# Trying substitutions in a minibinder against a YceI family protein

The target is a YceI family protein from Bacteroidota.

Target sequence: MPTFSTKECAWAHVSITVLGRTIVGLRGFEFKKTIEKEHLYAAGDKPIDIQSGNQKFEGNLKLLKFEVDMLNDAAVNSNYADILEVPHDLIVITCDYKKKDNDPTRTITVSGVAFTELTMTMEQNAKMTEVTLPLLAMNIEYKN

Starting minibinder: SDELYDFMERAYDRVIELKEEGKKEEFEKLIEEVREVFKEYGLENSEMLKVFIENIRFRFESQ

This is the structural model for those sequences.
Amino acid sequence: MPTFSTKECAWAHVSITVLGRTIVGLRGFEFKKTIEKEHLYAAGDKPIDIQSGNQKFEGNLKLLKFEVDMLNDAAVNSNYADILEVPHDLIVITCDYKKKDNDPTRTITVSGVAFTELTMTMEQNAKMTEVTLPLLAMNIEYKN
Amino acid sequence: SDELYDFMERAYDRVIELKEEGKKEEFEKLIEEVREVFKEYGLENSEMLKVFIENIRFRFESQ
């Protein structure tokens, strides 16, 4: 399951939970799994195998500002300075979604999540602020 | 829509102000305004509204 984003499914059917909280100010997300691949060669100029190397699990959430405030509050209530300082073994993101109304619900579980950057850009006249929270994860599982 | 999201951000900021000033009656009026705005979008019975009201009430009553 290399990459998943909101552009591939009906938005009305996406539910994301982070730290036991349902996110209602969600504007987008991506979860990406990458596996390094290399050809193995022997005699001749064609490969004899494709070998797998390291796996990488990464993504981002695009949230309204108040959702970020709520996540940071949860972190502070657990004695961490902010959401970036919460250890990855404490954070799981679940994403339940459907492509269409009559499709079965599918679940993506992103486990061992570390948020890596917090950038807040506020413009003097901005009516809405979107905050992108990039993340690394220990695993991404697709369950049906 | 972007308009509803803009409203949600403004409502959340207003909750912070009302908490700092201890204005519980005005907070309850804000809750009713939130319900009316979501109703205009057909979302009066949505999980989105339920969770958002829980969030802003938690924020107002925290500490």
């Amino acid at each position: 399951m290399p990459t998943f984003s909101t552009k591939e499914c009906a938005w009305a059917h996406v539910s994301i939970t982070v730290l036991g909280r349902t996110i209602v100010g969600l504007r987008g997300f991506e979860f990406k799994k990458t596996i390094e691949k290399e050809h193995l060669y022997a005699a001749g100029d064609k490969p004899i195998d494709i070998q797998s190397g390291n796996q990488k699990f990464e993504g981002n959430l695009k949230l309204l500002k108040f959702e970020v405030d709520m996540l940071n509050d949860a972190a502070v209530n657990s004695n961490y300075a902010d959401i970036l300082e919460v250890p990855h073994d404490l954070i799981v993101i679940t994403c339940d979604y459907k492509k269409k109304d009559n499709d079965p619900t599918r679940t993506i579980t992103v486990s061992g999540v570390a948020f890596t950057e917090l950038t807040m850009t506020m413009e003097q006249n901005a009516k809405m602020t979107e905050v992108t929270l990039p993340l690394l994860a220990m695993n991404i599982e697709y369950k049906n | 829509s972007d308009e509803l999201y803009d409203f949600m951000e403004r409502a959340y900021d207003r909750v912070i102000e009302l908490k700092e000033e201890g204005k519980k009656e005005e907070f309850e009026k804000l809750i009713e305004e939130v319900r009316e705005v979501f109703k205009e979008y057909g979302l009066e019975n949505s999980e989105m509204l339920k969770v958002f009201i829980e969030n802003i009430r938690f924020r107002f009553e925290s500490q």

All structures and effects on binding described here are computed predictions, not laboratory measurements.

## Trial 1

Q: The binder's Tyr12, in helix 1, rests against target Phe66, Asp69 and Met70, while its Val51, in helix 3, meets target Thr22 and Val24. What do Y12E and V51L do?

A: Predicted binding is greatly reduced, and the variant has no reliable placement. Glu12 replaces an aromatic ring with a negative charge near target Asp69, a plausible cost, though Leu51 may contribute. The starting design remains the parent, the best design so far.

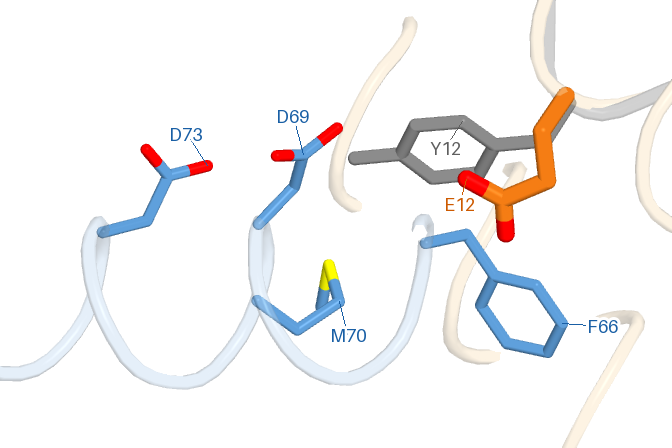
Y12E overlaid on the parent's pose near target Phe66, Asp69 and Met70, with the old side chain gray, the new one orange and target residues blue. Here and below, any dashes link polar atoms that lie close in one sampled model; the discussion ignores those that don't recur across predictions.

## Trial 2

Q: What about D6E, E54D and R59K? Asp6 touches target Lys127, Glu54 has no steady partner, and Arg59 forms a salt bridge with target Asp73.

A: This is a much better predicted binder and becomes the parent. The longer Glu6 reaches target Met128 as well as Lys127, while Asp54 stays unpaired. Lys59 bridges to both Asp69 and Asp73 and lies against Met70 on the target's helix. Every charge is preserved, so better side-chain fit may explain the gain.

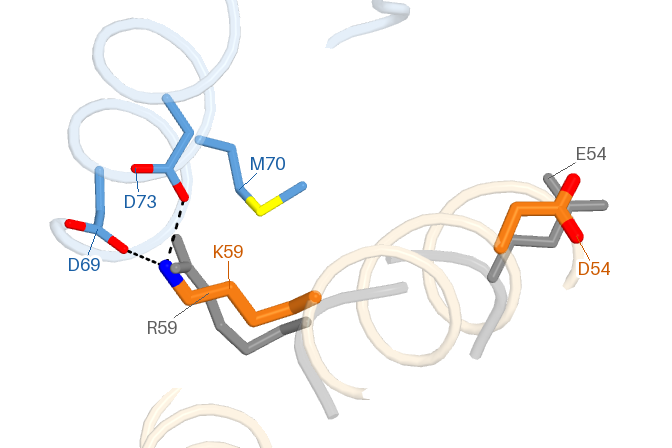
R59K and E54D, shown with target Asp69, Met70 and Asp73.

## Trial 3

Q: Tyr5 hydrogen-bonds to the backbone of target Leu26 and contacts Arg27, Leu64 and Met128. Phe58 grazes target Met70 and Asn77, and Lys59 holds its new salt bridges. How do Y5A, F58Y and K59V fare?

A: The variant is a far poorer predicted binder, with an uncertain position on the target. Alanine cannot make a side-chain hydrogen bond and valine cannot form salt bridges, so the binder probably loses support in both contacting helices.

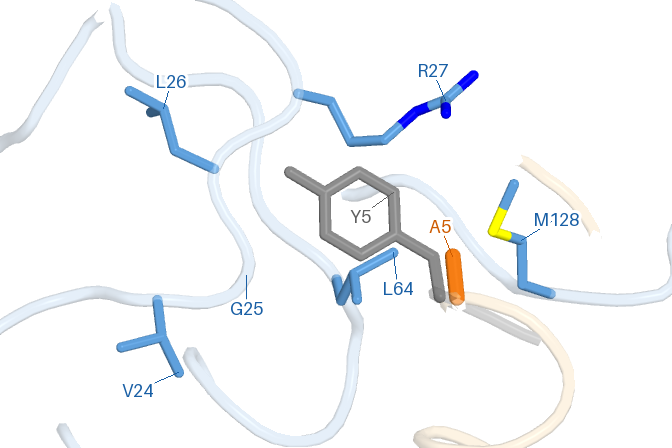
Y5A superimposed on the parent's pose, near target Leu26, Arg27, Leu64 and Met128.

## Trial 4

Q: What follows from Y12W, M48F and V51T? Tyr12 lies on target Phe66, Asp69 and Met70, now hydrogen-bonding to Asp69. Met48 and Val51 both touch target Val24, and Val51 also meets Thr22.

A: Predicted binding is sharply reduced, and no convincing complex emerges. Two bulkier aromatic side chains and a more polar position 51 may disturb the packing, but their effects cannot be separated.

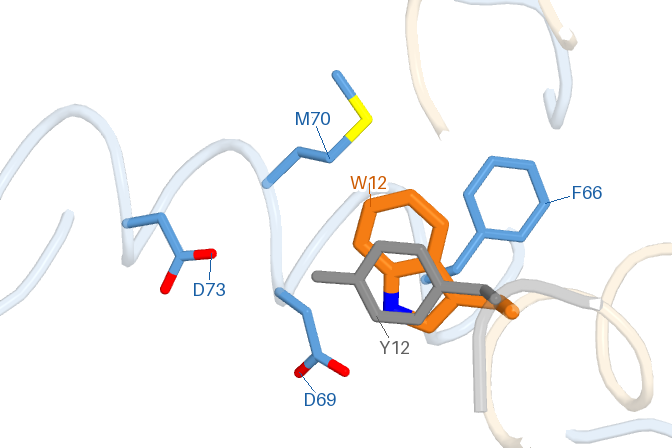
Y12W beside target Phe66, Asp69, Met70 and Asp73.

## Trial 5

Q: Lys29 and Tyr41, in helix 2, make no lasting contact with the target, whereas Met48 sits on target Val24. What happens with K29E, Y41K and M48L?

A: Predicted binding is improved, and all three substitutions carry forward. Leu48 covers target Val24 and Leu26, while Glu29 and Lys41 remain out of contact.

The binder also shifts. Its Tyr5 and Met8 now pack against target Leu26, and its Glu9 trades packing on Leu64 for Phe66. Tyr5 gives up its hydrogen bond and its contact with target Arg27. Better burial of the hydrophobic Leu26 is a likely benefit, although the helix 2 changes could act indirectly.

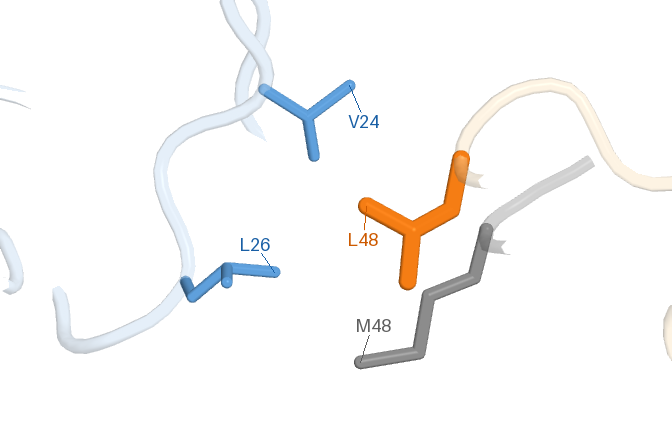
M48L next to target Val24 and Leu26.

## Trial 6

Q: Tyr5 now lies against target Leu26, Leu64 and Met128, and Gln63 ends the binder without a steady partner. What comes of Y5Q and Q63N?

A: The result is a much poorer predicted binder that cannot be placed with confidence. Glutamine offers less hydrophobic surface than tyrosine, but this pair does not establish that as the cause, and the contacts suggest no role for Asn63.

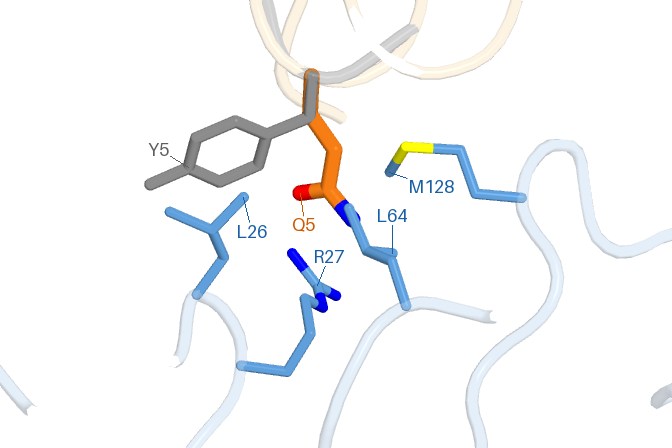
Y5Q mapped onto the parent's pose, with target Leu26, Arg27, Leu64 and Met128.

## Trial 7

Q: E6D, L48M and D54E each restore a starting residue. In the parent, Glu6 touches target Met128, Leu48 covers Val24 and Leu26, and Asp54 now holds Arg21 through a salt bridge and a backbone hydrogen bond. What is the effect?

A: Predicted binding is reduced, so the parent stays. Asp6 only brushes target Met128, Met48 keeps Leu26 but loses Val24, and Glu54 lets go of Arg21. Side-chain length and shape seem to matter even when the chemistry is similar.

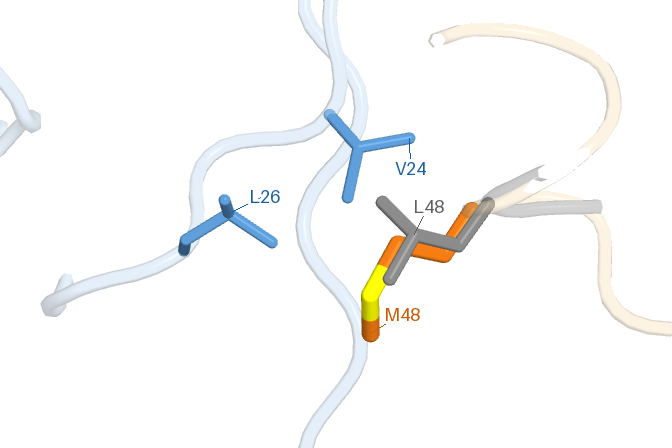
L48M alongside target Val24 and Leu26.

## Trial 8

Q: What if Y5Q is paired with V51S? Tyr5 contacts target Leu26, Leu64 and Met128, and Val51 lies along target Thr22, Ile23 and Val24.

A: The pair gives a better predicted binder, which takes over as parent. Gln5 still packs against target Leu26 and Leu64, and it adds hydrogen bonds to the Leu26 backbone and to Arg27. Ser51 makes only faint contact with target Thr22 and Val24.

Glutamine's amide appears to suit these polar partners. Yet Y5Q also featured in trial 6, so context matters: perhaps the smaller Ser51 lets the binder settle, or Asn63 caused the earlier loss.

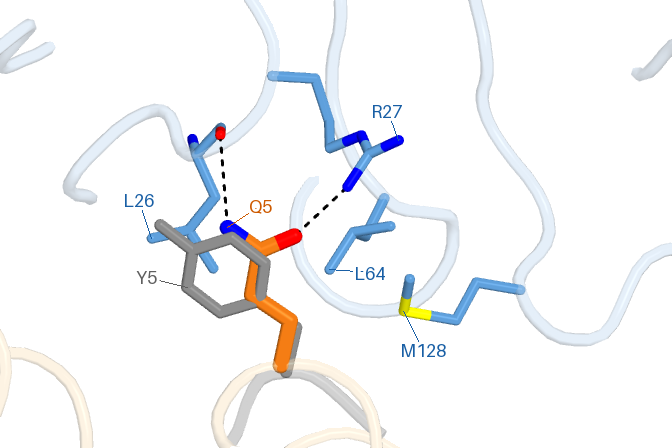
Y5Q among target Leu26, Arg27, Leu64 and Met128.

## Trial 9

Q: Glu47 hydrogen-bonds to target His13 and touches Val24. Ser51 skims target Thr22 and Val24, and Ile56 skims Met70. How does the binder respond to E47R, S51E and I56K?

A: Predicted binding is heavily reduced, leaving no dependable pose. Arg47 reverses the charge facing target His13, Glu51 brings a charge close to Val24, and Lys56 may weaken the binder's own hydrophobic packing. Any of these could be responsible.

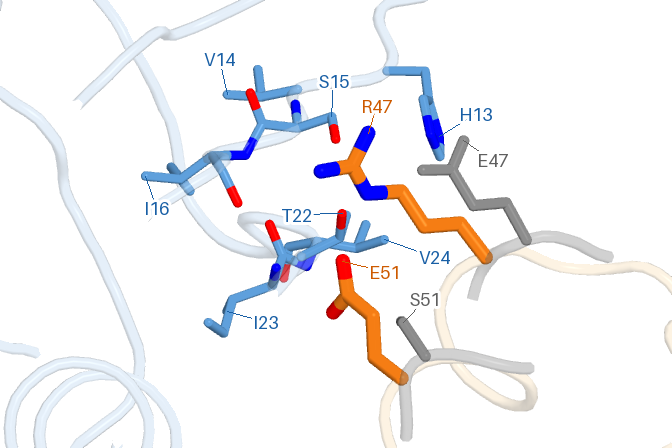
E47R and S51E laid over the parent's pose, near target His13, Thr22 and Val24.

## Trial 10

Q: What do E9L, N55V and F58R bring? Glu9 packs against target Phe66 and Met128. Asn55 hydrogen-bonds to target Arg21 and the Thr22 backbone and touches Met70, while Phe58 rests on Arg21, Asp73 and Asn77.

A: They make a far poorer predicted binder whose docking is unresolved. Valine cannot reproduce Asn55's hydrogen bonds, and Arg58 may repel target Arg21 despite having Asp73 nearby.

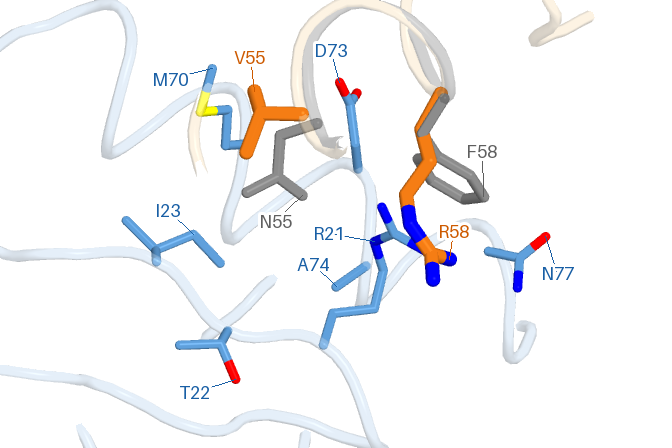
N55V and F58R placed on the parent's pose, with target Arg21, Thr22, Met70, Asp73 and Asn77.

## Trial 11

Q: E9D and L48A shorten two side chains: Glu9, against target Phe66 and Met128, and Leu48, against target Val24 and Leu26. How does this play out?

A: Predicted binding is strongly reduced, with no trustworthy arrangement of the two proteins. Alanine probably leaves the hydrophobic patch under position 48 uncovered, and aspartate has less chain to lay against target Phe66.

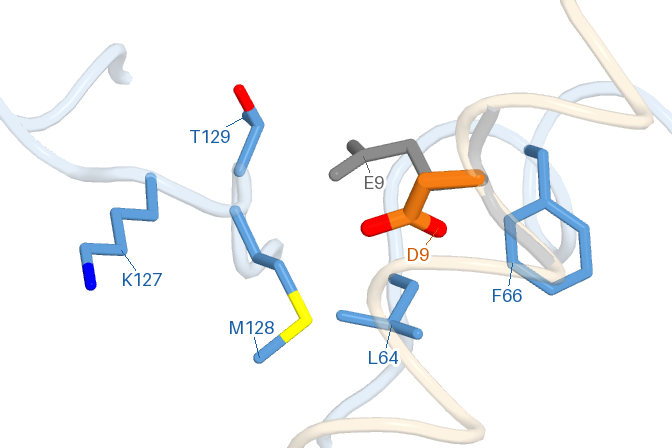
E9D overlaid on the parent's pose, near target Phe66 and Met128.

## Trial 12

Q: Asn55 bonds to target Arg21 and Thr22, and both it and, more lightly, Ile56 touch target Met70. What is the result of N55Y and I56W?

A: This variant is a much poorer predicted binder and finds no clear seat. The two large rings may crowd helix 3 away from the target, and tyrosine is unlikely to match asparagine's short hydrogen-bonding reach.

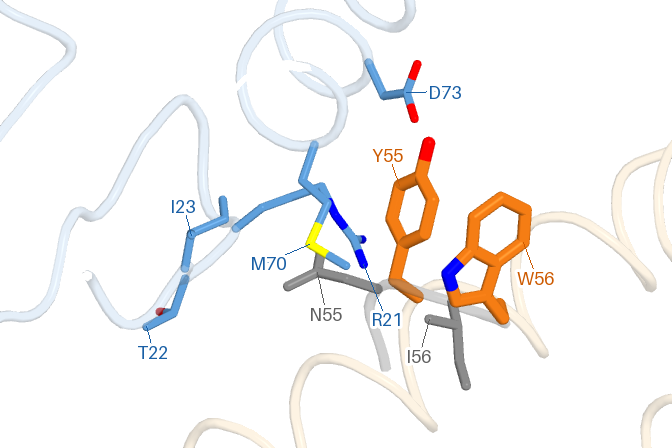
N55Y and I56W superimposed on the parent's pose, beside target Arg21, Thr22 and Met70.

## Trial 13

Q: How do Q5Y, Y12P and F52Y fare together? Gln5 bonds to target Leu26 and Arg27, while Tyr12 and Phe52 share target Phe66 and Met70.

A: Predicted binding is greatly reduced, and the binder's location is uncertain. Tyr5 served in earlier parents, so Pro12 is a likelier suspect: it removes the aromatic ring and tends to break helices. Tyr52 also brings a hydroxyl to a hydrophobic contact.

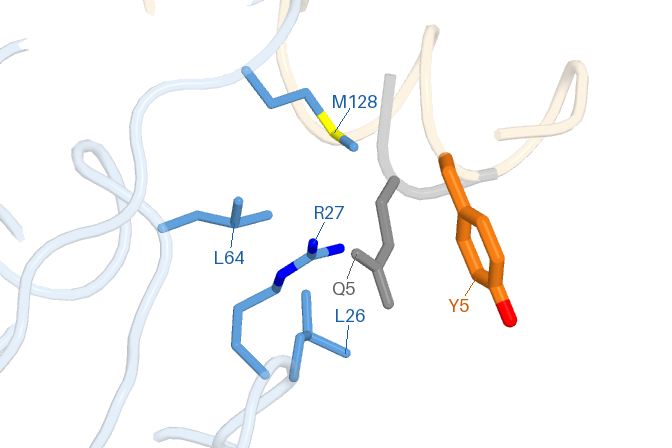
Q5Y on the parent's pose, with target Leu26, Arg27, Leu64 and Met128.

## Trial 14

Q: What about Q5D, Y12I and S51I? Gln5 reaches target Leu26, Arg27 and Leu64, Tyr12 covers Phe66, Asp69 and Met70, and Ser51 lightly meets Thr22 and Val24.

A: The combination is a far poorer predicted binder, without a credible pose. Aspartate lacks glutamine's side-chain hydrogen-bond donor, Ile12 lacks a broad ring, and Ile51 adds bulk. All three may play a part.

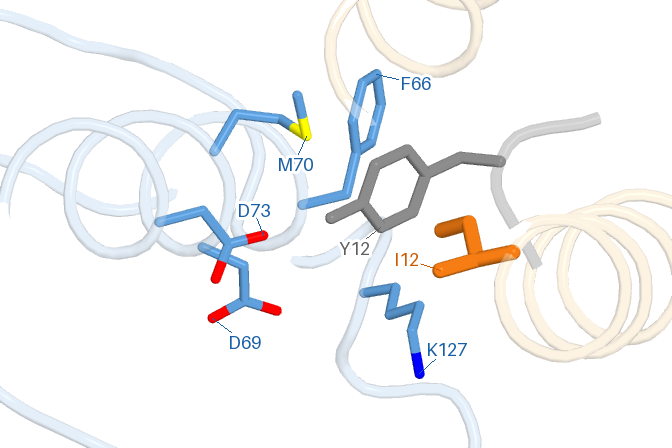
Y12I near target Phe66, Asp69 and Met70.

## Trial 15

Q: Glu9 lies against target Phe66 and Met128, and Phe58 against target Arg21, Asp73 and Asn77. What happens with E9L and F58Y?

A: Predicted binding is markedly reduced. The binder shifts, and Leu9 keeps target Met128 but loses Phe66. Tyr58 stays on target Arg21 and hydrogen-bonds to Asn77, but leaves Asp73. The new bond apparently cannot make up for the lost packing.

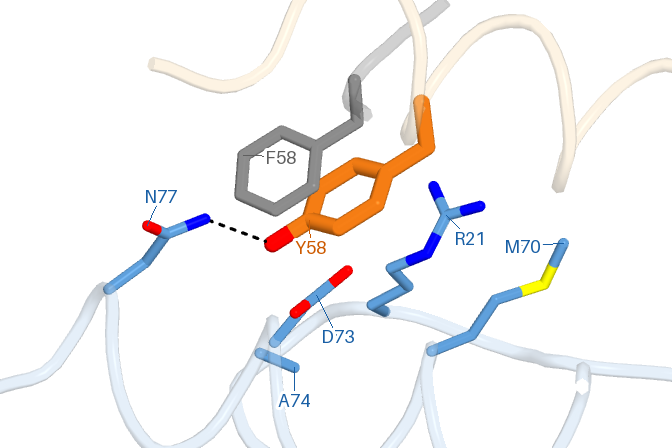
F58Y with target Arg21, Asp73 and Asn77.

## Trial 16

Q: Asp2 forms a salt bridge with target Arg27 and touches Met128. Tyr12 covers target Phe66, Asp69 and Met70, and Asn55 bonds to Arg21 and Thr22. What do D2A, Y12W and N55D do?

A: They yield a much poorer predicted binder. Trp12 keeps tyrosine's partners and hydrogen-bonds to target Asp69, but Ala2 loses its contacts. Asp55 gains a salt bridge to target Arg21 and drops the Thr22 bond, while the binder's Asp54 loses its own bridge to Arg21. These lost polar links seem likelier causes than the larger ring.

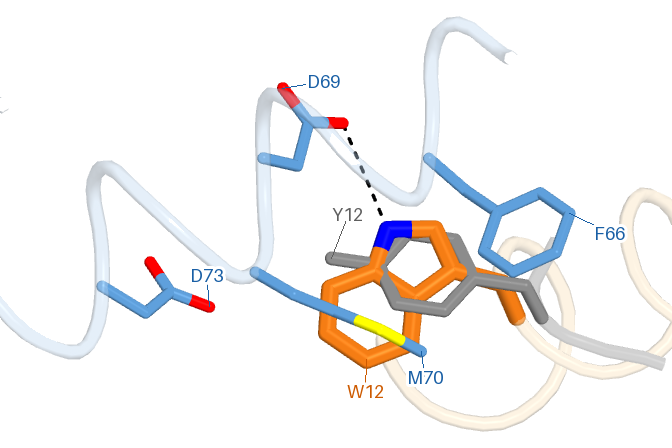
Y12W against target Phe66, Asp69 and Met70.

## Trial 17

Q: What follows from E6R and M8S, given that Glu6 touches target Met128 and Met8 contacts target Leu26 and Phe66?

A: Predicted binding is steeply reduced, and no pose is well supported. Serine is probably too small and polar to span those two hydrophobic residues, and Arg6 puts a positive charge near target Lys127.

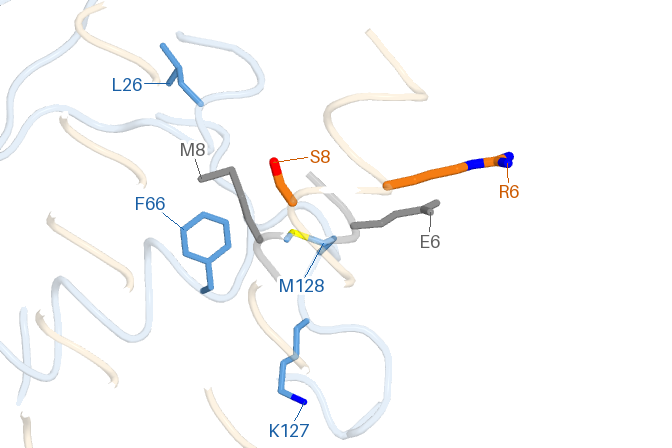
M8S and E6R, shown with target Leu26, Phe66, Lys127 and Met128.

## Trial 18

Q: Asp2 pairs with target Arg27, Leu48 covers Val24 and Leu26, and Phe52 covers Phe66 and Met70. How do D2K, L48F and F52L turn out?

A: The variant is a far poorer predicted binder, with no settled orientation. Lys2 likely repels target Arg27. Swapping leucine and phenylalanine preserves hydrophobicity but may spoil the fit at both sites.

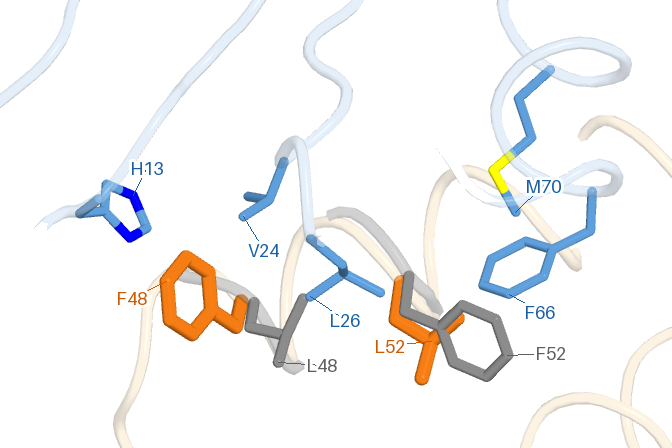
L48F and F52L mapped onto the parent's pose, near target Val24, Leu26, Phe66 and Met70.

## Trial 19

Q: What comes of E47P, D54K and N55D? Glu47 bonds to target His13, Asp54 and Asn55 both hold target Arg21, and Asn55 also reaches the Thr22 backbone.

A: Predicted binding is severely reduced, and the complex is poorly defined. Proline cannot keep the bond to target His13, Lys54 faces Arg21 with a like charge, and Asp55 lacks asparagine's amide donor. Together they probably loosen helix 3's grip.

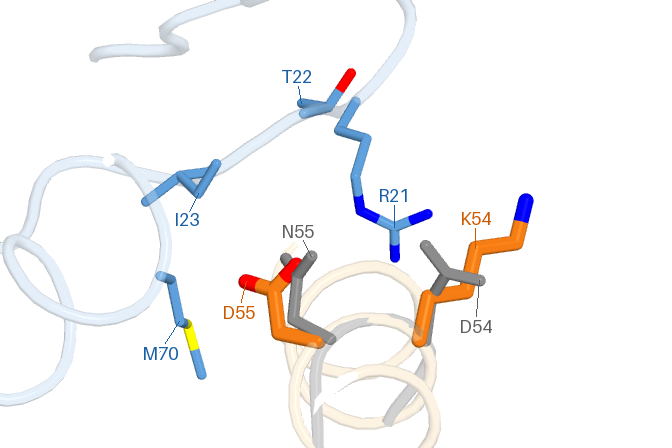
N55D and D54K laid over the parent's pose, beside target Arg21 and Thr22.

## What this target wants from a binder

The best design comes from trial 8 and carries Y5Q, D6E, K29E, Y41K, M48L, V51S, E54D and R59K. It is a much better predicted binder than the starting design, with a confidently modelled interface.

Final sequence: SDELQEFMERAYDRVIELKEEGKKEEFEELIEEVREVFKEKGLENSELLKSFIDNIRFKFESQ

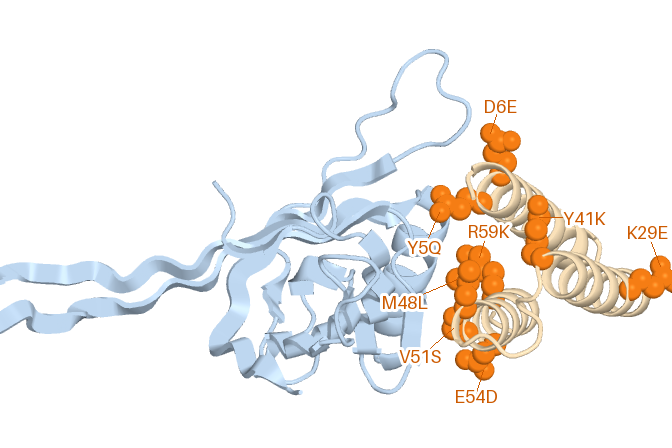
The final complex, with the target pale blue, the binder pale orange and side chains that differ from the start as orange spheres.

The predictions favor a hydrophobic center built from helices 1 and 3. The binder's Met8 and Leu48 cover target Leu26, with Leu48 extending to Val24, and its aromatic Tyr12 and Phe52 cover target Phe66 and Met70. Glutamates at binder positions 6 and 9 have the length to pack against target Met128, and Phe58 lies across target Arg21, Asp73 and Asn77.

Around that center, they favor matched polar partners. On the binder, Asp2 pairs with target Arg27, Asp54 with Arg21, Lys59 with Asp73, and Glu47 with His13. Amides at positions 5 and 55 reach the backbone of target Leu26 and Thr22, although Gln5 is favored only in the trial that also introduces the small Ser51.

The predictions argue against positive charges facing the target's arginines, shrinking positions 8 or 48, extra bulk at 51 or 55, and prolines in the contacting helices. Because every trial combines substitutions, these preferences are inferences from the overall pattern, and none is isolated to a single residue.